User: What chemical problem does a nanobody face on this Rap1a/Tai family immunity protein from Methylobacterium?

Target: MSWCRLHARPLRAAFGGMLLLGMLSVPVQAAPEGETSADIIEGCNQFIKFSRKGTPPRDADKLRRVGECIGAVRTTLAFVVRDDAVCPPPHAKLVDAAIIFSLHILQHPEELRENYVVVIQSALVGAWPCRPSKSL

Starting nanobody: EVQLVESGGGLVQAGESLRLSCAASGSISDVLAMGWYRQPPGKQREGVAAILSNGVPLYAESVKGRFAISKANAKNTVYLQMNSLRPEDTAVYYCKVVLYTSDYWGQGTQVTVSS

Predicted complex (target, then binder):
């Protein structure tokens, strides 16, 4: 159908050429870094801890992971609220979304393998529906 | 392919403590999490606590502050320290291991808390 879109992959062929020159000797497969719930959940647990204590972690790696959680949860929440898929209560804080995600993972630990955006969205929809079921 | 053996359950009085253990053996690689799940009488199974591969614990709100999960990495063993037990903690407690590709459940151990 669209030949131009398929052939826009000459950049990938040139990219592949570069990869063949250097990367095939020690290939780092395109790991789903930052793409799974497992990659995000650690930072969310640290975020929850220091939100309760008022003191951030001193460890640079832990602090970086907190930033990853905040970014992931904030961005996902912004999209689902804009799309009217999630309706946070009036006093909800960002840390409350992180708590919802963490508790959802506890109940569905197999979702550690799944994309964090999909899982966070599912958790938020479940916790903060915009329209409750109709009453009878 | 993975075998899970729970132990440490039993009958205790309210306010007492128990420690559950779960030893994992077999073809264990790429562990994402290990955890404890319980089924109260006549109710659905619910998550109690889990520990991620990096040591980060997750807790249900109903047990936070009373229960502590820990892992002995060298033995692929997870523990649940249950303090200040209440009658509503009465359940069959199951160990779960989540690998990159699959999940495994233990057979369960009964915990009964009398008032």
């Amino acid at each position: 159908m669209s030949w131009c879109r398929l052939h826009a992959r000459p950049l990938r062929a040139a990219f592949g050429g570069m990869l063949l020159l250097g990367m095939l000797s020690v290939p780092v497969q395109a790991a789903p870094e930052g793409e799974t719930s497992a990659d995000i959940i650690e930072g969310c647990n640290q975020f929850i801890k220091f939100s309760r204590k008022g003191t951030p972690p001193r460890d640079a790696d832990k602090l970086r992971r907190v930033g990853e959680c905040i970014g992931a949860v904030r961005t996902t929440l912004a999209f689902v609220v804009r799309d009217d898929a999630v309706c946070p209560p009036p006093h909800a804080k960002l840390v409350d979304a992180a708590i919802i995600f963490s508790l959802h993972i506890l109940q569905h630990p197999e979702e550690l393998r799944e994309n964090y955006v999909v899982v966070i969205q599912s958790a938020l929809v479940g916790a903060w529906p915009c329209r409750p079921s109709k009453s009878l | 392919e993975v075998q899970l053996v729970e132990s440490g359950g039993g009958l205790v009085q309210a306010g007492e403590s128990l420690r559950l253990s779960c030893a994992a053996s077999g073809s264990i690689s790429d562990v994402l999490a290990m955890g404890w799940y319980r089924q109260p009488p006549g109710k659905q199974r619910e998550g109690v606590a889990a520990i991620l591969s990096n040591g980060v614990p997750l807790y249900a709100e109903s047990v936070k502050g009373r229960f502590a999960i820990s892992k002995a990495n060298a033995k692929n063993t997870v523990y649940l320290q249950m303090n200040s037990l209440r009658p509503e903690d009465t359940a069959v407690y199951y160990c779960k291991v989540v690998l990159y590709t699959s999940d495994y459940w233990g057979q369960g151990t009964q915990v009964t808390v009398s008032s």

Model: The site is mostly helical and mixes nonpolar residues, such as the target's Leu106, Pro109 and Leu112, with charged ones, such as Glu42, Glu110 and Arg113. A binder has to cover the first kind while giving the second polar partners. All structures and outcomes here are computed, not measured. Nanobody numbering is sequential, and each variant is compared with the parent, the best design so far.

User: The binder's Leu32, in CDR1, rests against the target's Leu112 and Arg113. Should Leu32→Gly bind worse than the parent?

Model: Yes, it is predicted to bind far worse. The binder no longer settles into a reliable position, probably because glycine removes an important piece of nonpolar packing.

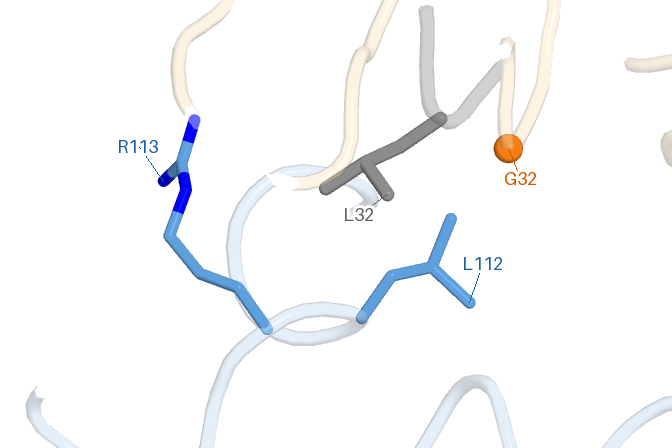
Leu32→Gly beside target Leu112 and Arg113, with the old side chain gray, the new one orange and target residues blue. Here and below, any dashes link polar atoms that lie close in one sampled model; a bond that most other predictions lack is treated as absent in the text.

User: In CDR3, Lys96 touches the target's Pro109 and forms a salt bridge with Glu110. Asp103 sits near that glutamate and pairs with the target's Arg113. What is the impact of Lys96→Arg with Asp103→Trp?

Model: Predicted binding strength decreases. Arginine keeps both lysine contacts, while tryptophan lies against Glu110 and gives up the Arg113 salt bridge. That loss is a plausible cause, though the pair cannot separate the two effects.

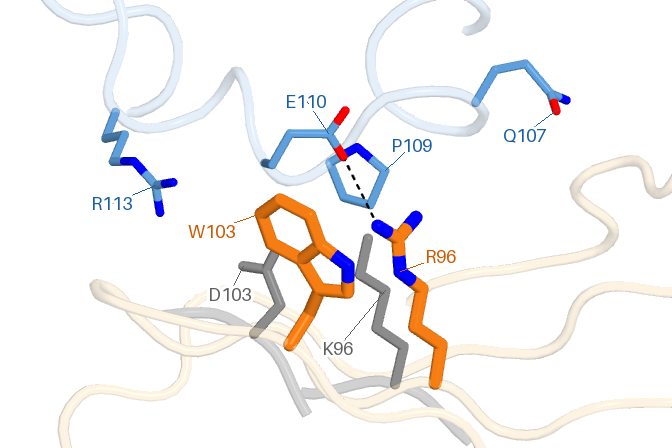
Lys96→Arg and Asp103→Trp near target Pro109, Glu110 and Arg113.

User: Asn54, in CDR2, touches and hydrogen-bonds to the target's Glu42. Is the interaction likely to be reinforced by Asn54→Gly together with Leu32→Phe, over the target's Leu112 and Arg113?

Model: No, it is predicted to stay much as it is. Phenylalanine keeps leucine's contacts and adds the target's Ala38, while glycine bonds to Glu42 through its backbone. Position 32 seems to accept another bulky nonpolar residue, although a gain and a loss could be cancelling.

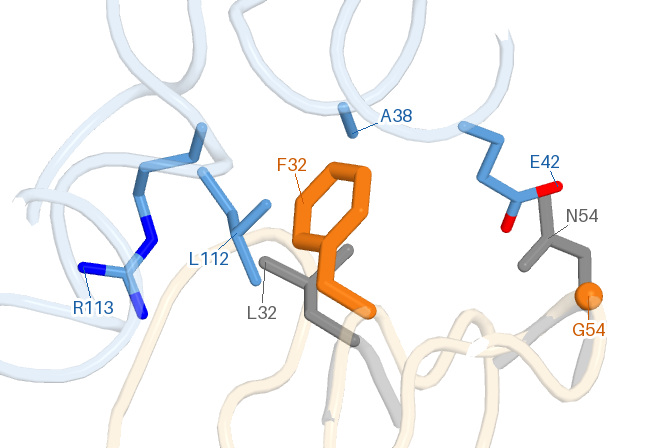
Leu32→Phe and Asn54→Gly with target Ala38, Glu42, Leu112 and Arg113.

User: Thr101, in CDR3, only grazes the target's Arg113. Would Thr101→Asn make the binder better?

Model: Probably not; the prediction looks about the same. Asparagine is equally marginal, so this polar swap likely has little to act on.

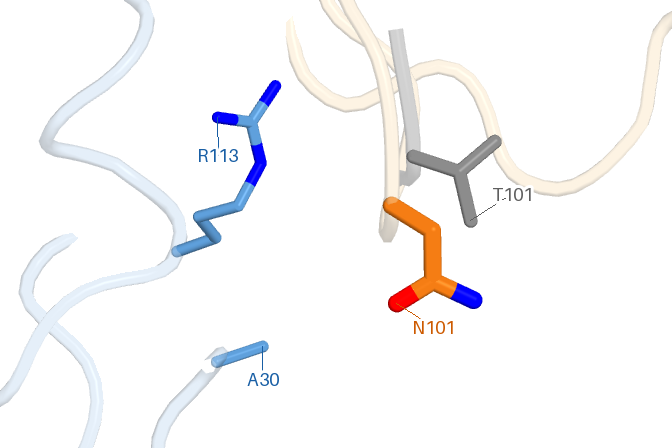
Thr101→Asn near target Ala30 and Arg113.

User: Tyr59, in CDR2, brushes the target's Leu103 and Leu106. Should Tyr59→Phe weaken binding?

Model: No, it is expected to bind about as well. The ring makes the same faint contacts, suggesting that the hydroxyl contributes little.

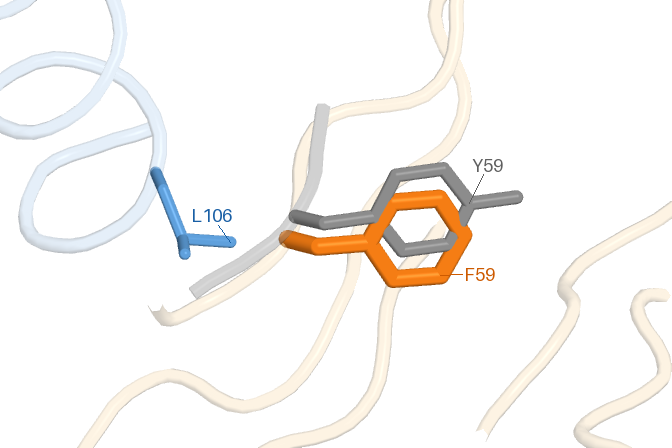
Tyr59→Phe beside target Leu106.

User: Back at Asn54, with its hydrogen bond to the target's Glu42, how does Asn54→Lys affect binding?

Model: Predicted binding strength increases greatly, and this variant becomes the parent. Lysine lies against Glu42 and bonds to it through the backbone. A long, positive side chain may suit that acidic neighbor, but no salt bridge appears and the target's positive Arg65 is close, so the contacts do not fully explain the gain. It comes despite losing a hydrogen bond from binder Pro57 to target Asn45 and a salt bridge from binder Glu61 to target Arg52.

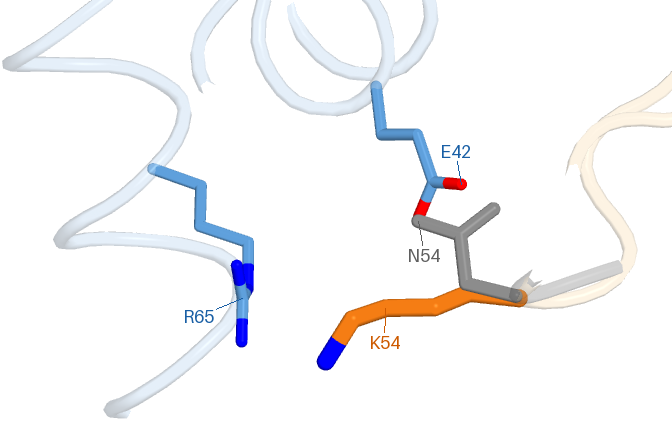
Asn54→Lys with target Glu42 and Arg65.

User: Leu52, in CDR2, packs against the target's Ile41 and Leu112. Is Leu52→Pro likely to strengthen the interaction?

Model: No, the predicted interaction is undermined. Proline makes no lasting target contact, and the binder's Lys54 stops packing against Glu42. Proline probably lacks leucine's reach and may also distort the loop.

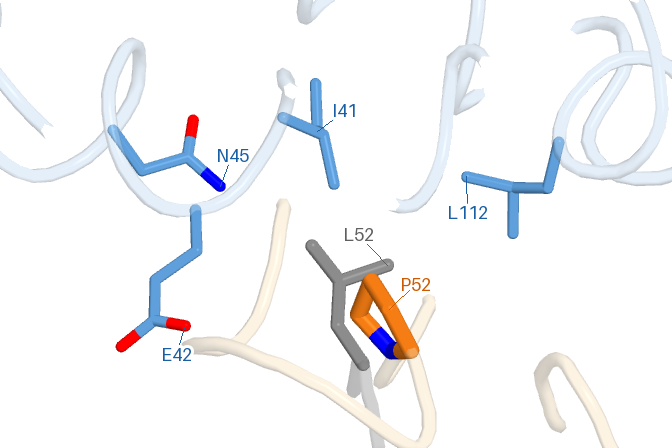
Leu52→Pro near target Ile41, Glu42, Asn45 and Leu112.

User: Asp103 pairs with the target's Arg113 but sits close to the like charge of Glu110. Would Asp103→Gly alone improve the binder?

Model: Probably not; it looks worse in the prediction. Glycine loses both interactions. Together with the tryptophan variant, this suggests that the salt bridge is worth more than the nearby repulsion costs.

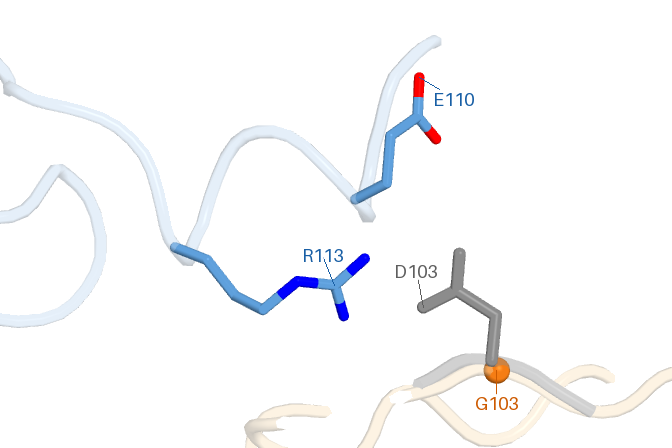
Asp103→Gly with target Glu110 and Arg113.

User: The binder's Ser102, in CDR3, just reaches the target's Arg113. Should Ser102→Gly bind worse than the parent?

Model: No, predicted binding is about the same. Glycine keeps that faint contact, so the serine side chain appears dispensable.

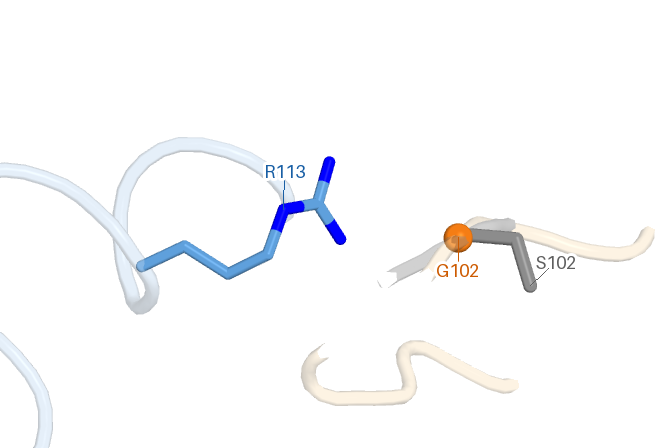
Binder Ser102→Gly beside target Arg113.

User: Ser53, in CDR2, has only a light contact with the target's Glu42. What does Ser53→Leu do?

Model: Computed binding strength decreases. Leucine finds no consistent partner on the target. So small a contact change explains little, but the extra bulk may disturb the loop between binder Leu52 and Lys54.

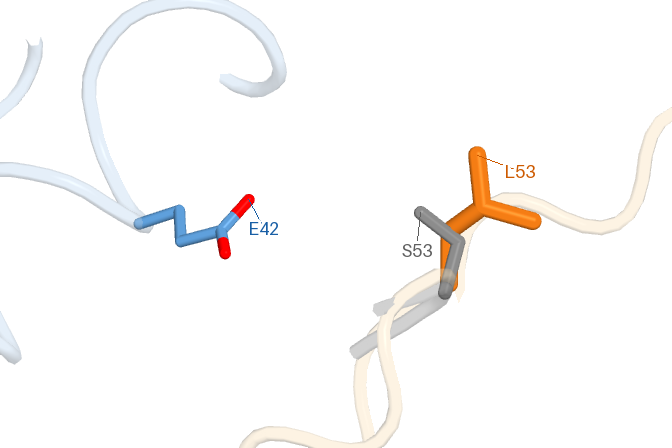
Ser53→Leu near target Glu42.

User: Lys54 lies against the target's Glu42, and Tyr100, in CDR3, now rests on the target's Ala30. Is the interaction reinforced by Lys54→Ser with Tyr100→Glu?

Model: No, it is predicted to weaken. Serine hydrogen-bonds to Glu42 but loses the packing, and glutamate only skims Ala30 and Arg113. Removing lysine may well be costly, given its earlier gain, but glutamate could share the responsibility.

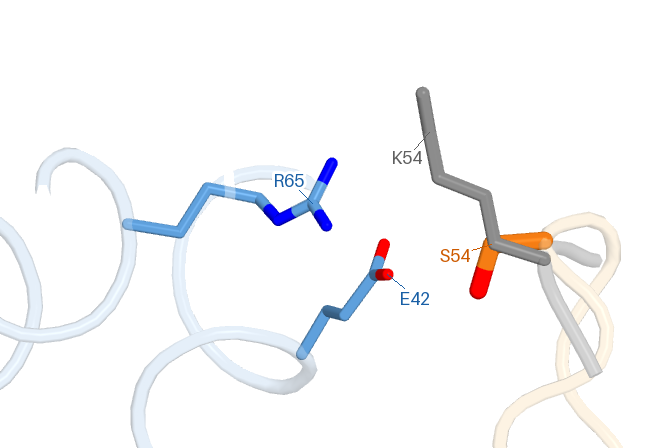
The Lys54→Ser substitution with target Glu42 and Arg65.

User: Would Ser102→Leu, at the binder's light contact with target Arg113, make a better design?

Model: Probably not; predicted binding looks unchanged. Leucine makes no more contact than serine or glycine, so side-chain size seems to matter little here.

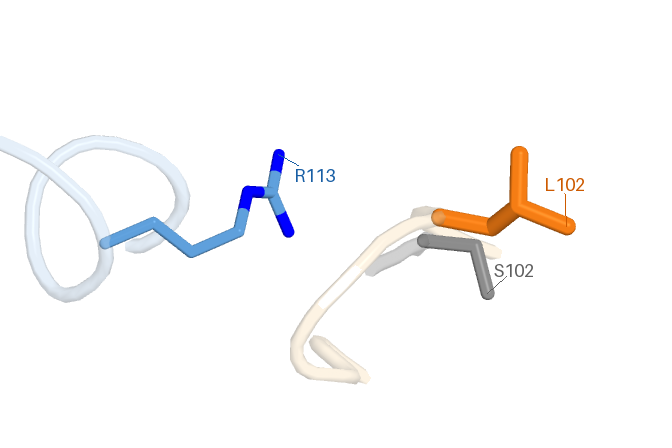
Binder Ser102→Leu beside target Arg113.

User: Should Tyr59→Val, which removes the ring that brushes the target's Leu103 and Leu106, bind worse?

Model: No, it is modelled as about equal to the parent. Valine still grazes both leucines. As with phenylalanine, the position appears too peripheral to make much difference.

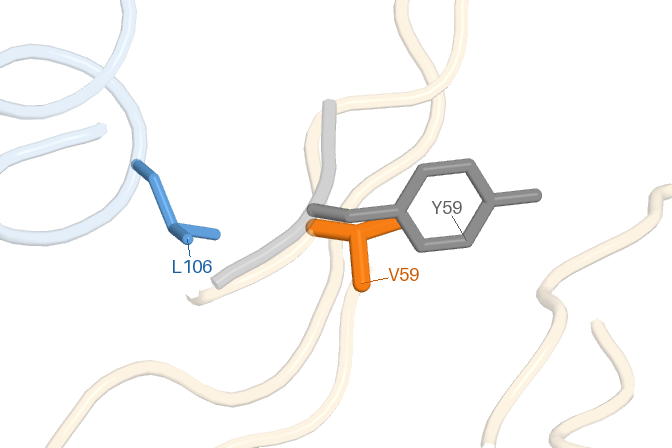
Tyr59→Val beside target Leu106.

User: What is the effect of Tyr100→Lys, replacing the ring that rests on the target's Ala30?

Model: Predicted binding strength increases, and this becomes the parent, with Lys54 retained. Lys100 only skims the target's Ala30 and Arg113, much as glutamate did, so direct contacts do not explain the gain. The added positive charge might help, but no charge partner is evident.

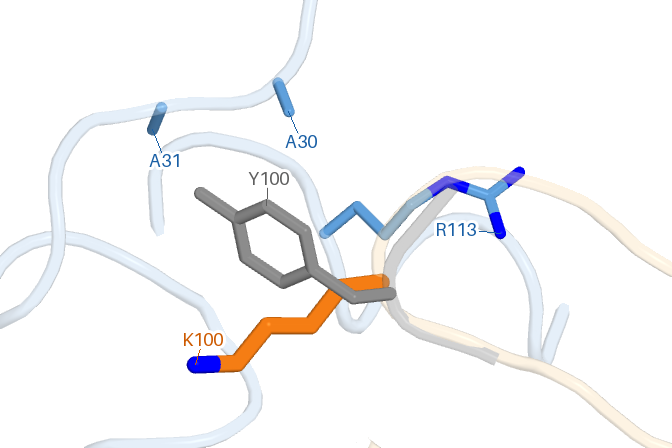
Tyr100→Lys near target Ala30, Ala31 and Arg113.

User: In CDR2, Val56 lies against the target's Glu42 and Asn45, and Leu58 against its Leu106. Is the interaction likely to be reinforced by Val56→Ser with Leu58→Ile?

Model: Yes, the prediction is a stronger interaction, and both substitutions are kept. Serine hydrogen-bonds to Glu42 and Asn45, while isoleucine keeps Leu106 and adds the target's Ser102. Binder Leu32 loses its packing on Arg113. A hydroxyl plausibly suits two polar neighbors better than valine does, but neither substitution can be credited alone.

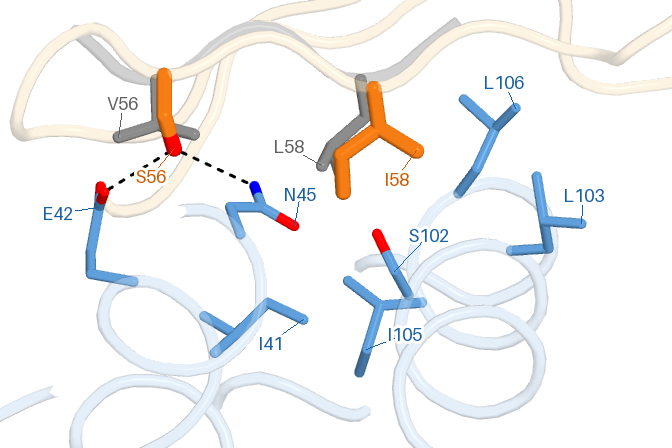
Val56→Ser and Leu58→Ile near target Glu42, Asn45, Ser102 and Leu106.

User: Which design is best overall?

Model: The one carrying Asn54→Lys, Val56→Ser, Leu58→Ile and Tyr100→Lys. It is predicted to bind far better than the starting nanobody, with a confidently modelled interface.

Final nanobody: EVQLVESGGGLVQAGESLRLSCAASGSISDVLAMGWYRQPPGKQREGVAAILSKGSPIYAESVKGRFAISKANAKNTVYLQMNSLRPEDTAVYYCKVVLKTSDYWGQGTQVTVSS

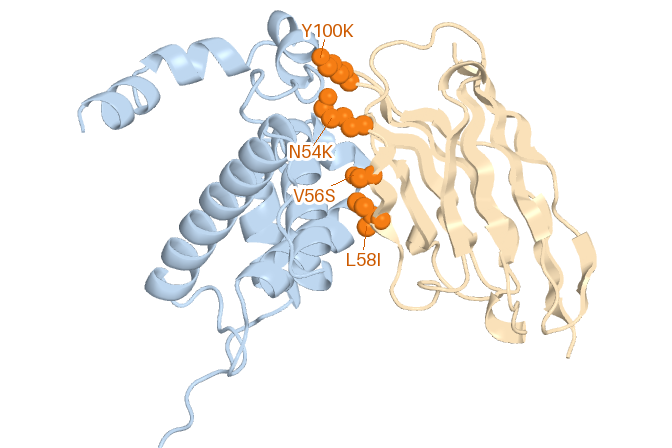
The whole final complex, with the target pale blue, the binder pale orange and side chains that differ from the start as orange spheres.

User: What does this target want from a binder?

Model: The predictions favor substantial nonpolar side chains at binder positions 32 and 52, covering the target's Leu112 and Ile41. Around the target's Glu42 and Asn45, they favor lysine at binder position 54, and serine at 56 in combination with isoleucine at 58 over the target's Leu106.

In CDR3, they favor aspartate at 103, paired with the target's Arg113, and lysine at 100, for reasons that remain unclear. Binder Lys96 keeps its salt bridge to the target's Glu110. Framework Tyr37 and Gly47 hydrogen-bond to the target's Leu106 and Gln107, Val98 covers its Pro109, and the Leu99 backbone bonds to Arg113, though those four binder positions are untested.

Binder positions 59, 101 and 102 tolerate the substitutions tried without a clear gain. The predictions argue against glycine at 32, proline at 52, leucine at 53 and giving up the salt bridge at 103.